A binder for this site on an anti-sigma factor antagonist from the Terrabacteria group has to deal with a chemically mixed, largely helical surface. Small serines and glycines offer little to grip, hydrophobic side chains lie partly exposed, and lysines and arginines place positive charge nearby. The problem is to cover the greasy parts without burying polar groups unpaired.

The target sequence is: MELDVRATRENGVCVLELHGEVDVYTSPALKERLVAAIEDGCNDIVVALDGVGFIDSSGLGVLVGGLRRAKERGGAIRLVCTRDNILKIFRITGLDKVFPTFATLEEAKEF

The starting antibody Fv is: VH: QVQLVQSGAEVKKPGESVKVSCKASGYNFTSHFMHWVRQAPGQGLEWMGWILPAEDYAQYNEKFKGRVTITADKSTSTAYMELSSLRSEDTAVYYCARLEHTKSYWGQGTTVTVSS VL: DIQMTQSPSSLSASVGDRVTITCKASQNIDNDLAWYQQKPGKAPKLLISSASKLQSGVPSRFSGSGSGTDFTLTISSLQPEDFATYFCQQMYELPLTFGQGTKVEIK

A model of the two together, with the target as the first chain:
């Protein structure tokens, strides 16, 4: 089991807490959980990445596709991440300018 | 074995477009970024953009002012770069590449010559 | 955009010489710098990643150092196959940018 996704819901904000690696083998599971949250009416989604050791282009694609879906419903996807190796991936791809990213879950929920 | 195999050389006139292909093998195409980089004769390397193949989502160097389009076909593991409104200064070797922090893999290059 | 400036632009050297090439970034890029070797008609070949990490299969006579804005590629004892052009590249942010190159020629 390479990726664990824990979903919780508080005051209209859905939090997807990820642990493990997001790659071609695990990104379908992430996509399923993200789509399910959006279809369940959750317009504001926080994806917590501090438990993620690795993310590749397939994982980033799930986040980009999820953002597109959320925006169609007037929603947003925000990130929580303090891990330098993951933050570098978002910086080099320019996705740090696409996804608001916070050091804490509390900050991400209040945005 | 990772391989990136590009389409053959092109000769074009100013104002035309060119579309270069890059077929990937030896890895999972959707799990890696694909970059396009060019090199004019006697010049350094210039990054053109990249694509996220899983979503066919690309970002571009603003220098090209919307003249470049990067796409991917997941069913054939092939990336494409199209450059429109060609000028003589677009004469260059065009490379597809996986540019990662610890590894890089490059196509063999495609020479595009733009002459009147 | 982050500008990468190499020096010298070219140099002439003999087999066995110690060669030093420098690369300066216009802003801090941590250690997110790569060195490439390129021979005529060939694609670039990655030599060093993360400023100092030697790639598998690259001879130990190649080394890299530096962080922040100032970086150095050193060839401790130049071999005949080392006559090529060398580029630095920042991997810190988009757009990715390269140095102009340093051509190492036989004396």
């Amino acid at each position: 089991m390479e990726l664990d996704v824990r979903a919780t819901r508080e005051n209209g904000v859905c939090v997807l807490e990820l642990h493990g690696e997001v790659d071609v083998y695990t990104s379908p599971a992430l996509k399923e959980r993200l789509v399910a949250a959006i279809e369940d009416g959750c317009n504001d989604i926080v994806v917590a990445l501090d438990g993620v050791g690795f993310i590749d282009s397939s994982g980033l694609g799930v986040l980009v596709g999820g953002l597109r879906r959320a925006k169609e419903r007037g929603g947003a996807i925000r990130l929580v991440c303090t891990r330098d190796n993951i933050l570098k991936i978002f910086r080099i791809t320019g996705l740090d300018k696409v996804f608001p990213t916070f050091a804490t879950l509390e900050e991400a929920k209040e945005f | 074995q990772v391989q990136l195999v590009q389409s053959g050389a092109e000769v074009k006139k100013p104002g035309e477009s060119v579309k270069v292909s890059c077929k990937a093998s030896g890895y999972n195409f959707t799990s890696h970024f694909m970059h396009w980089v060019r090199q004019a004769p006697g010049q350094g390397l210039e990054w053109m953009g990249w694509i996220l193949p899983a979503e066919d989502y690309a970002q571009y160097n603003e220098k090209f002012k919307g003249r470049v389009t990067i796409t991917a076909d997941k069913s054939t593991s092939t990336a494409y770069m199209e450059l429109s409104s060609l000028r003589s200064e677009d004469t260059a070797v065009y490379y597809c590449a996986r540019l990662e922090h610890t590894k890089s893999y490059w196509g063999q290059g495609t020479t595009v010559t733009v002459s009147s | 955009d982050i500008q990468m400036t190499q020096s010298p632009s070219s140099l002439s050297a003999s087999v066995g010489d110690r060669v030093t090439i420098t690369c300066k970034a216009s802003q801090n890029i941590d250690n997110d710098l790569a060195w490439y070797q390129q021979k005529p008609g060939k694609a670039p070949k990655l030599l060093i990643s993360s400023a100092s990490k030697l790639q598998s299969g690259v001879p130990s006579r190649f080394s890299g150092s530096g962080s922040g804005t100032d970086f150095t590629l050193t060839i401790s004892s130049l071999q005949p196959e080392d006559f090529a052009t060398y580029f630095c590249q920042q991997m810190y942010e988009l757009p990715l940018t390269f140095g102009q190159g340093t051509k190492v020629e036989i004396k």

All structures and binding effects here are computed by a predictive model, and none is measured. Residues are numbered sequentially along each chain. HC and LC mark the antibody's heavy and light chains, and residues without either label belong to the target. The starting design serves as the current lead until a candidate outscores it.

HC T30Y + S31T + E55H scores far below the starting design. The model cannot place this candidate reliably, so only the old contacts can guide us. HC T30 and S31 in CDR-H1 hydrogen bond through their backbones to S57, while HC E55 in CDR-H2 forms a salt bridge with R68. A mostly neutral histidine would be a poor substitute in that ion pair, and tyrosine may crowd the loop.

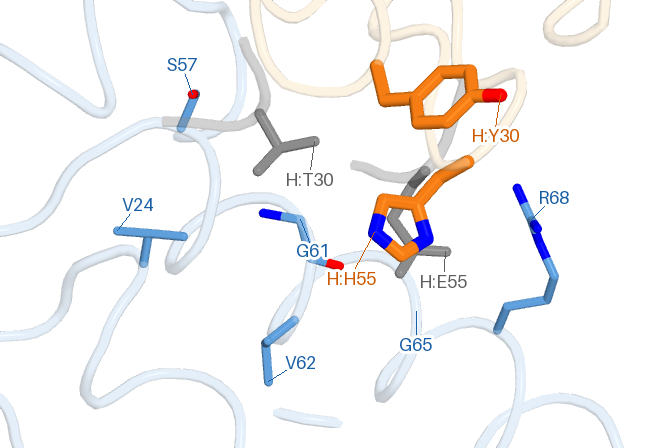
HC E55H and T30Y near S57, G61 and R68, with old side chains gray, new ones orange and target residues blue. In every panel, a dashed line is a polar contact in that particular model; a bond that most other predictions lack is treated as absent in the text.

With HC S31M + LC L94K + L96F, predicted affinity falls sharply and no dependable pose emerges. The two CDR-L3 leucines in the lead both rest on I92, and LC L94 also covers T93. Burying a lysine there could be costly, though the larger methionine and phenylalanine may share the blame.

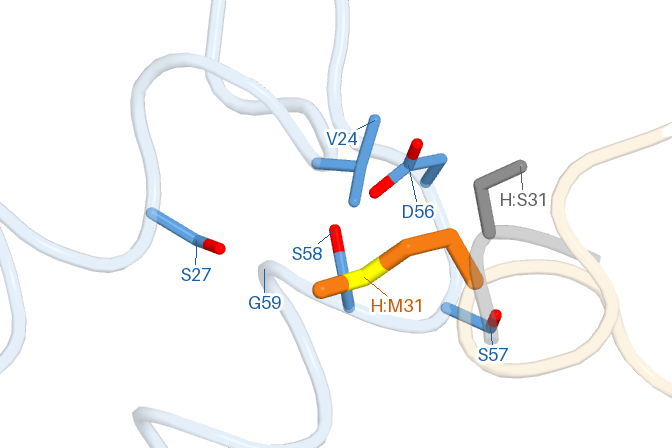
HC S31M near V24, D56 and S57, with the variant laid onto the earlier design's pose.

HC S31M + L52A + LC L94V is predicted to bind much worse, and its docking is uncertain. HC L52 lies across S57, L60 and G61 in the lead, a span alanine could hardly cover. Valine shortens the reach toward I92 and T93, and the recurring methionine is another suspect.

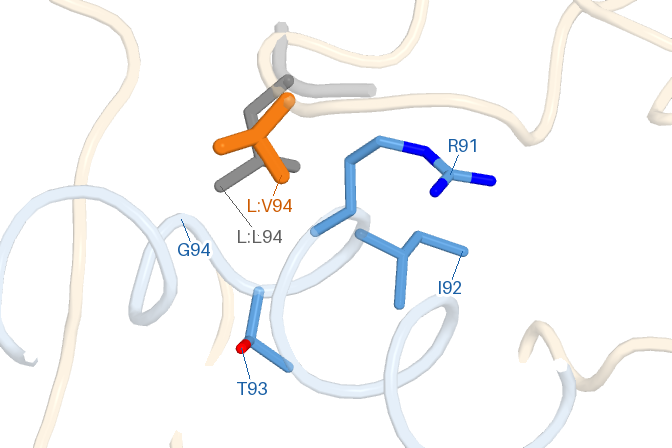
LC L94V beside R91, I92 and T93.

HC S31D + K103Q + LC D32L scores below the current lead. HC D31 keeps the backbone bond to S57, and HC position 103 makes no stable contact either way. In CDR-L1, leucine gives up the salt bridges to K88 and R91, although LC D30 picks up K88. HC Q59 also loses its bond to the T93 backbone, and HC L52 leaves S57, so the cost may be spread across the interface.

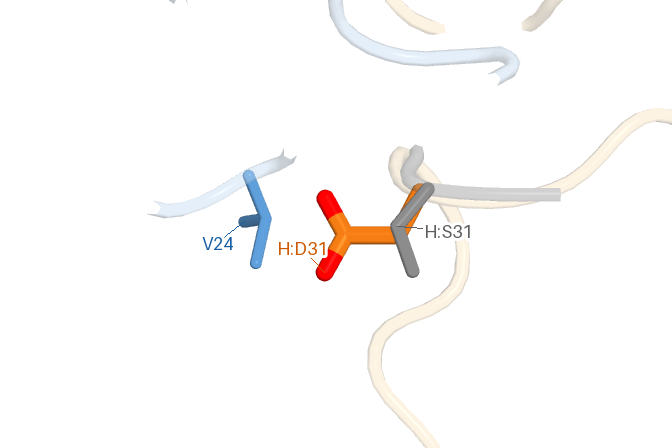
HC S31D near V24, with the old binder laid onto the new pose.

HC N28T + D56G + LC D32L is predicted to bind better and becomes the current lead. HC T28 still sits on V24, and HC position 56 stays clear of the target. LC L32 trades both salt bridges for packing on K88, presumably along its aliphatic stem. HC H101 in CDR-H3 now settles against K88 and I92, and HC S31 pairs backbone to backbone with S57. Since LC D32L also appears in the previous candidate, it cannot take the credit alone, but those salt bridges are evidently dispensable here.

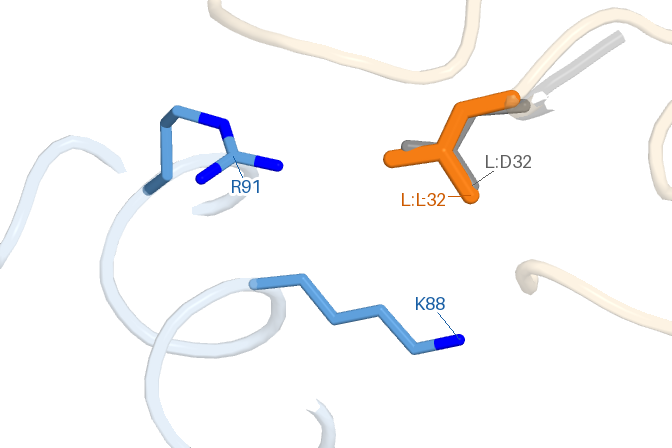
LC D32L beside K88 and R91.

Predicted affinity drops steeply with HC S31N + A54G + LC D30L, leaving no trustworthy pose. In the lead, HC S31 hydrogen bonds to D56 as well as S57, whereas HC A54 and LC D30 only graze the target. Asparagine may fit the serine's niche poorly, and a second new glycine could loosen CDR-H2.

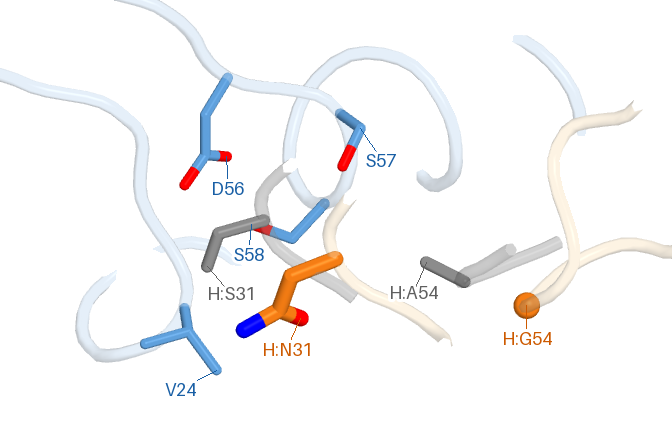
HC S31N and A54G near D56, S57 and S58.

HC H101Y + LC M91K + L94Y is predicted to be very harmful, and the model finds no convincing arrangement. All three original residues pack on I92. Surrounding that isoleucine with two bulkier rings and a positive charge plausibly disrupts its pocket, particularly with basic K88 and R91 nearby.

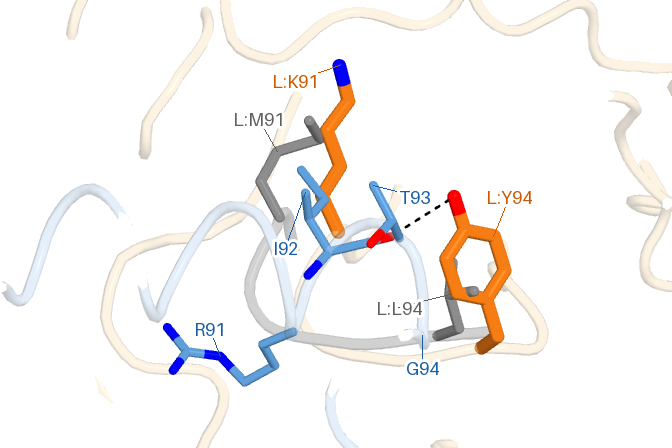
LC L94Y and M91K around R91, I92 and T93.

HC S31L + E55I + LC L32F also scores far below the lead, without a settled pose. Leucine has no hydroxyl to offer D56, isoleucine cannot pair with R68, and phenylalanine adds bulk at K88. The added hydrophobic surface probably fails to repay the polar partners it removes.

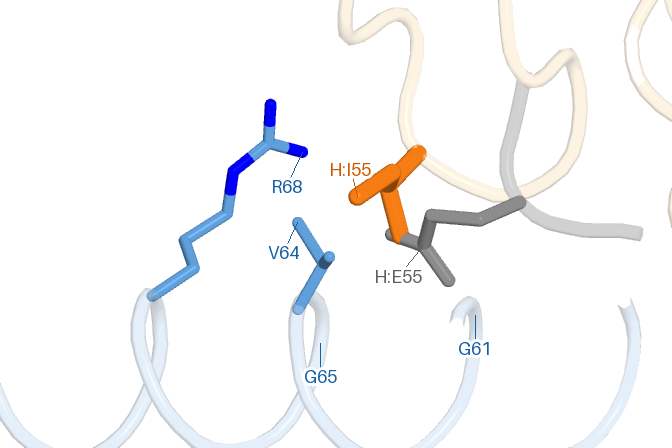
HC E55I beside G61, V64 and R68.

For HC Y57F + LC E93G + L96Y, predicted binding is much weaker. HC F57 keeps V64 but loses L95, and LC G93 all but releases R91. LC Y96 still packs on I92 and gains a hydrogen bond to its backbone. Across the interface, however, the backbone-to-backbone bonds from HC T30 to S58 and HC S31 to S57 disappear. One local gain seems unable to offset this poorer seating.

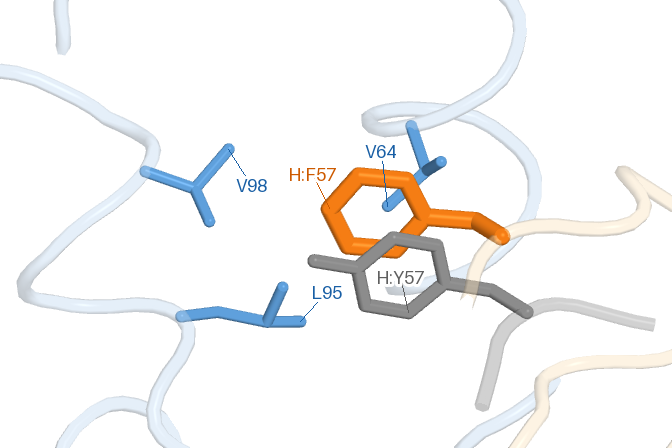
HC Y57F beside V64, L95 and V98.

HC Q59E + LC L32Q + Y92H brings a large fall in predicted affinity, and the binding mode is unresolved. HC Q59 bonds to the T93 backbone in the lead, and glutamate cannot donate a hydrogen to a carbonyl as glutamine can. The light chain mutations put more polar groups where leucine and tyrosine lean on K88 and R91.

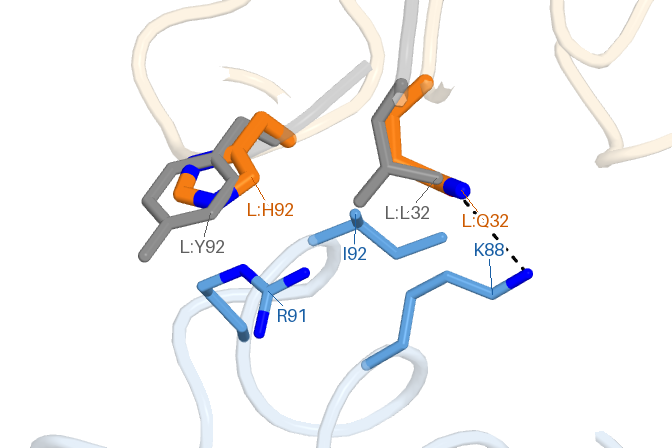
LC Y92H and L32Q near K88, R91 and I92.

HC T30S + F33P + Y57R is predicted to bind far worse, with no reliable placement. The lead's HC F33 covers S57, L60 and T93, and HC Y57 covers V64 and L95. Proline could distort CDR-H1, whose backbone holds S57 and S58, while arginine brings charge to a hydrophobic patch.

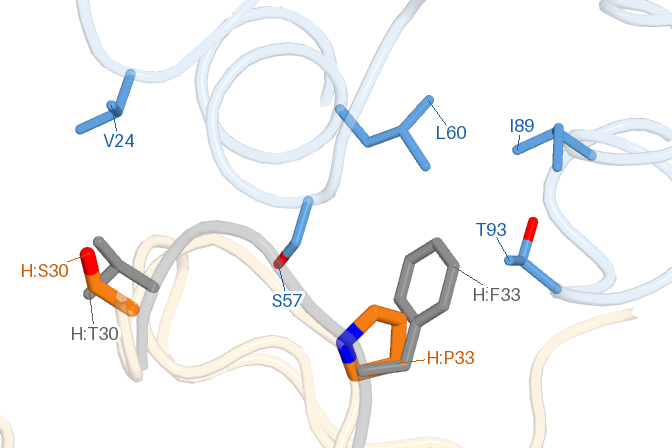
HC F33P and T30S near S57, L60 and T93, with the variant laid onto the earlier design's pose.

HC S31A + F33W + LC L32M scores far below the lead and again docks ambiguously. Alanine removes the hydroxyl available to D56, and tryptophan may be too large for the space between S57, L60 and T93. Methionine looks a mild change against K88, but the three effects cannot be separated.

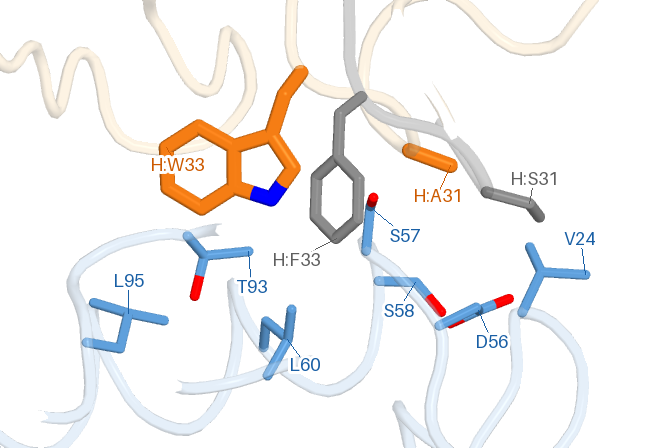
HC F33W and S31A near D56, S57, L60 and T93.

The model rates LC L32Y + Y92D + L94T as strongly harmful and gives no secure pose. These positions pack on K88, R91, and I92 with T93, respectively. Aspartate might look attractive beside R91, but it discards the ring that lies against the arginine, which may matter more than matching charge.

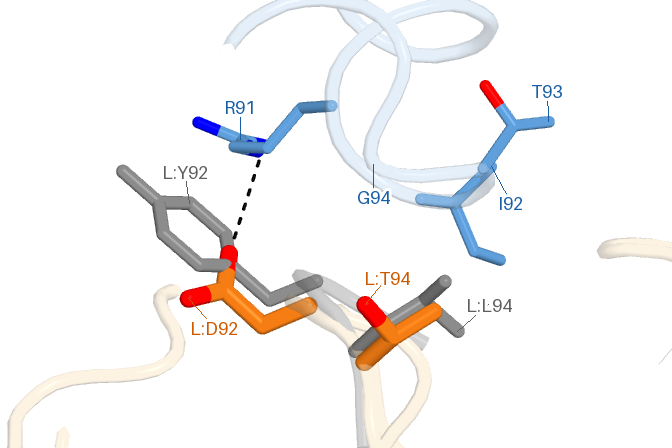
LC L94T and Y92D beside R91, I92 and T93.

With HC T28S + F33M + LC L94S, predicted affinity rises, and this candidate becomes the current lead. HC S28 merely brushes V24, and HC M33 keeps only T93 of the phenylalanine's three partners. LC S94 gives up packing on I92 and T93 but forms a backbone-to-backbone hydrogen bond with R91. Elsewhere, HC T30 loses its bond to S57, and CDR-H2 sheds some packing on G61 and V64. Slimmer side chains may let the loops sit more comfortably, although the contacts alone do not explain the gain.

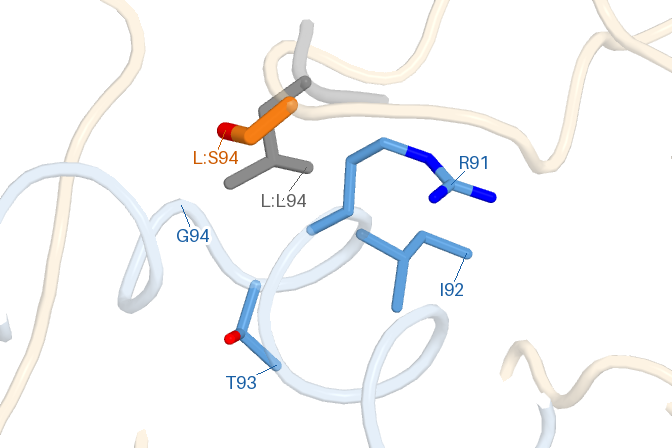
LC L94S beside R91, I92 and T93.

HC A54F + Y57F + LC Y92S is predicted to bind much worse than this lead. HC F54 gains packing on S58 and V62, and HC F57 stays on V64. LC S92, though, loses both the packing and the backbone hydrogen bond that tyrosine makes with R91. That is the most visible cost, and it fits the poor results of candidates carrying histidine or aspartate there.

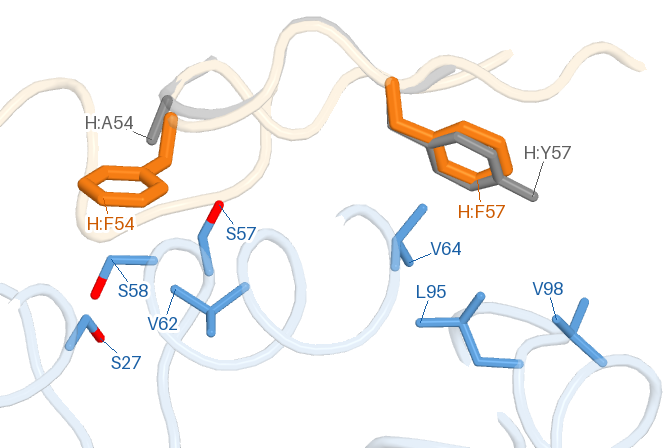
HC Y57F and A54F near S58, V62 and V64.

HC S31D + H101L + LC L96K lowers predicted affinity greatly. HC D31 rests on V24 and no longer pairs with the S57 backbone, while HC T30 loses S58. HC L101 keeps I92 but drops K88. LC K96 replaces packing on I92 with a bond to its backbone, and LC M91 comes away too. Both the CDR-H1 pairing and the hydrophobic enclosure of I92 appear to suffer.

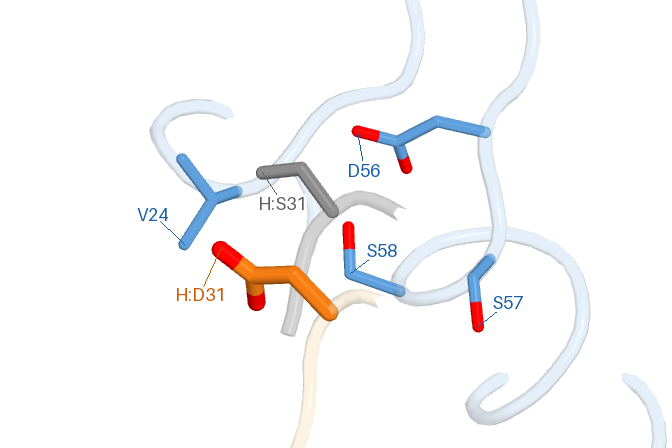
HC S31D near V24, D56, S57 and S58.

LC M91Y + E93V + S94W scores far below the current lead. LC Y91 still packs on I92 and LC V93 on R91, while LC W94 retains the backbone bond and spreads over I92, T93 and G94. Yet HC H101 loses both K88 and I92. The larger rings may displace it, and valine removes a negative charge beside R91.

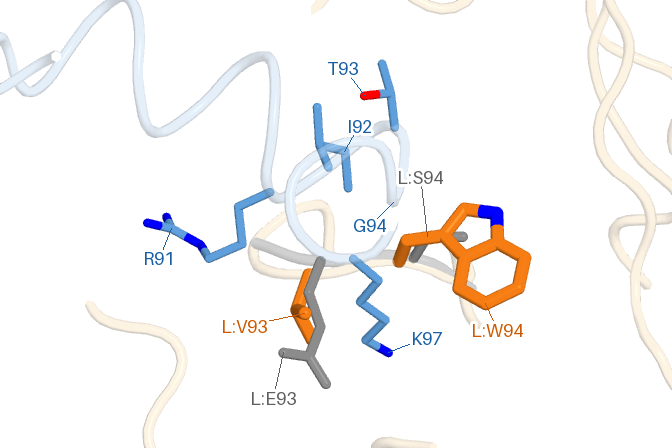
LC S94W and E93V near R91, I92, T93 and G94.

The best design overall is therefore the candidate made with HC T28S + F33M + LC L94S. Relative to the start it carries HC N28S + F33M + D56G + LC D32L + L94S, and it is predicted to bind far better, with a confidently modelled interface.

Its sequence is: VH: QVQLVQSGAEVKKPGESVKVSCKASGYSFTSHMMHWVRQAPGQGLEWMGWILPAEGYAQYNEKFKGRVTITADKSTSTAYMELSSLRSEDTAVYYCARLEHTKSYWGQGTTVTVSS VL: DIQMTQSPSSLSASVGDRVTITCKASQNIDNLLAWYQQKPGKAPKLLISSASKLQSGVPSRFSGSGSGTDFTLTISSLQPEDFATYFCQQMYESPLTFGQGTKVEIK

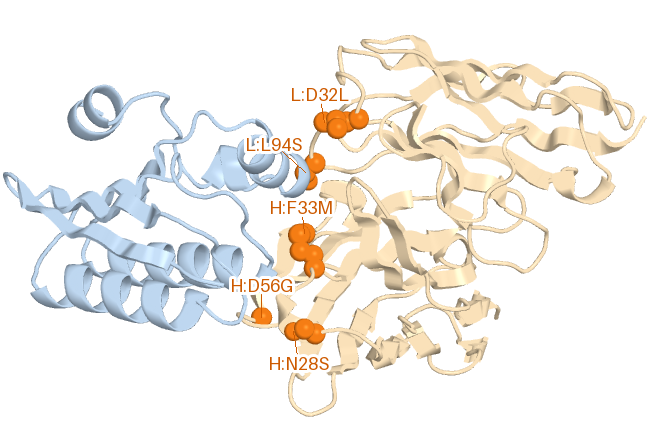
The whole final complex, with the target pale blue, the binder pale orange and side chains that differ from the start as orange spheres.

The predictions favor a binder that pairs with this target's backbone in two places: HC T30 and S31 with S58 and S57, and LC Y92 and S94 with R91. Small polar residues suit HC positions 30 and 31, and every candidate replacing HC S31 scores lower, though always alongside other mutations. I92 is best enclosed by moderately sized side chains, here LC M91, LC L96 and HC H101, while R91 takes an aromatic ring at LC position 92 with LC E93 alongside.

Hydrophobic cover comes from HC M33 and W50 at T93, HC L52 at L60 and HC Y57 at V64. An acid at HC position 55 complements R68, whereas LC position 32 can do without one. The predictions discourage lysines near I92, extra bulk in CDR-H1 or CDR-L3, and added contacts that come at the expense of the backbone pairing or the hold on R91 and I92.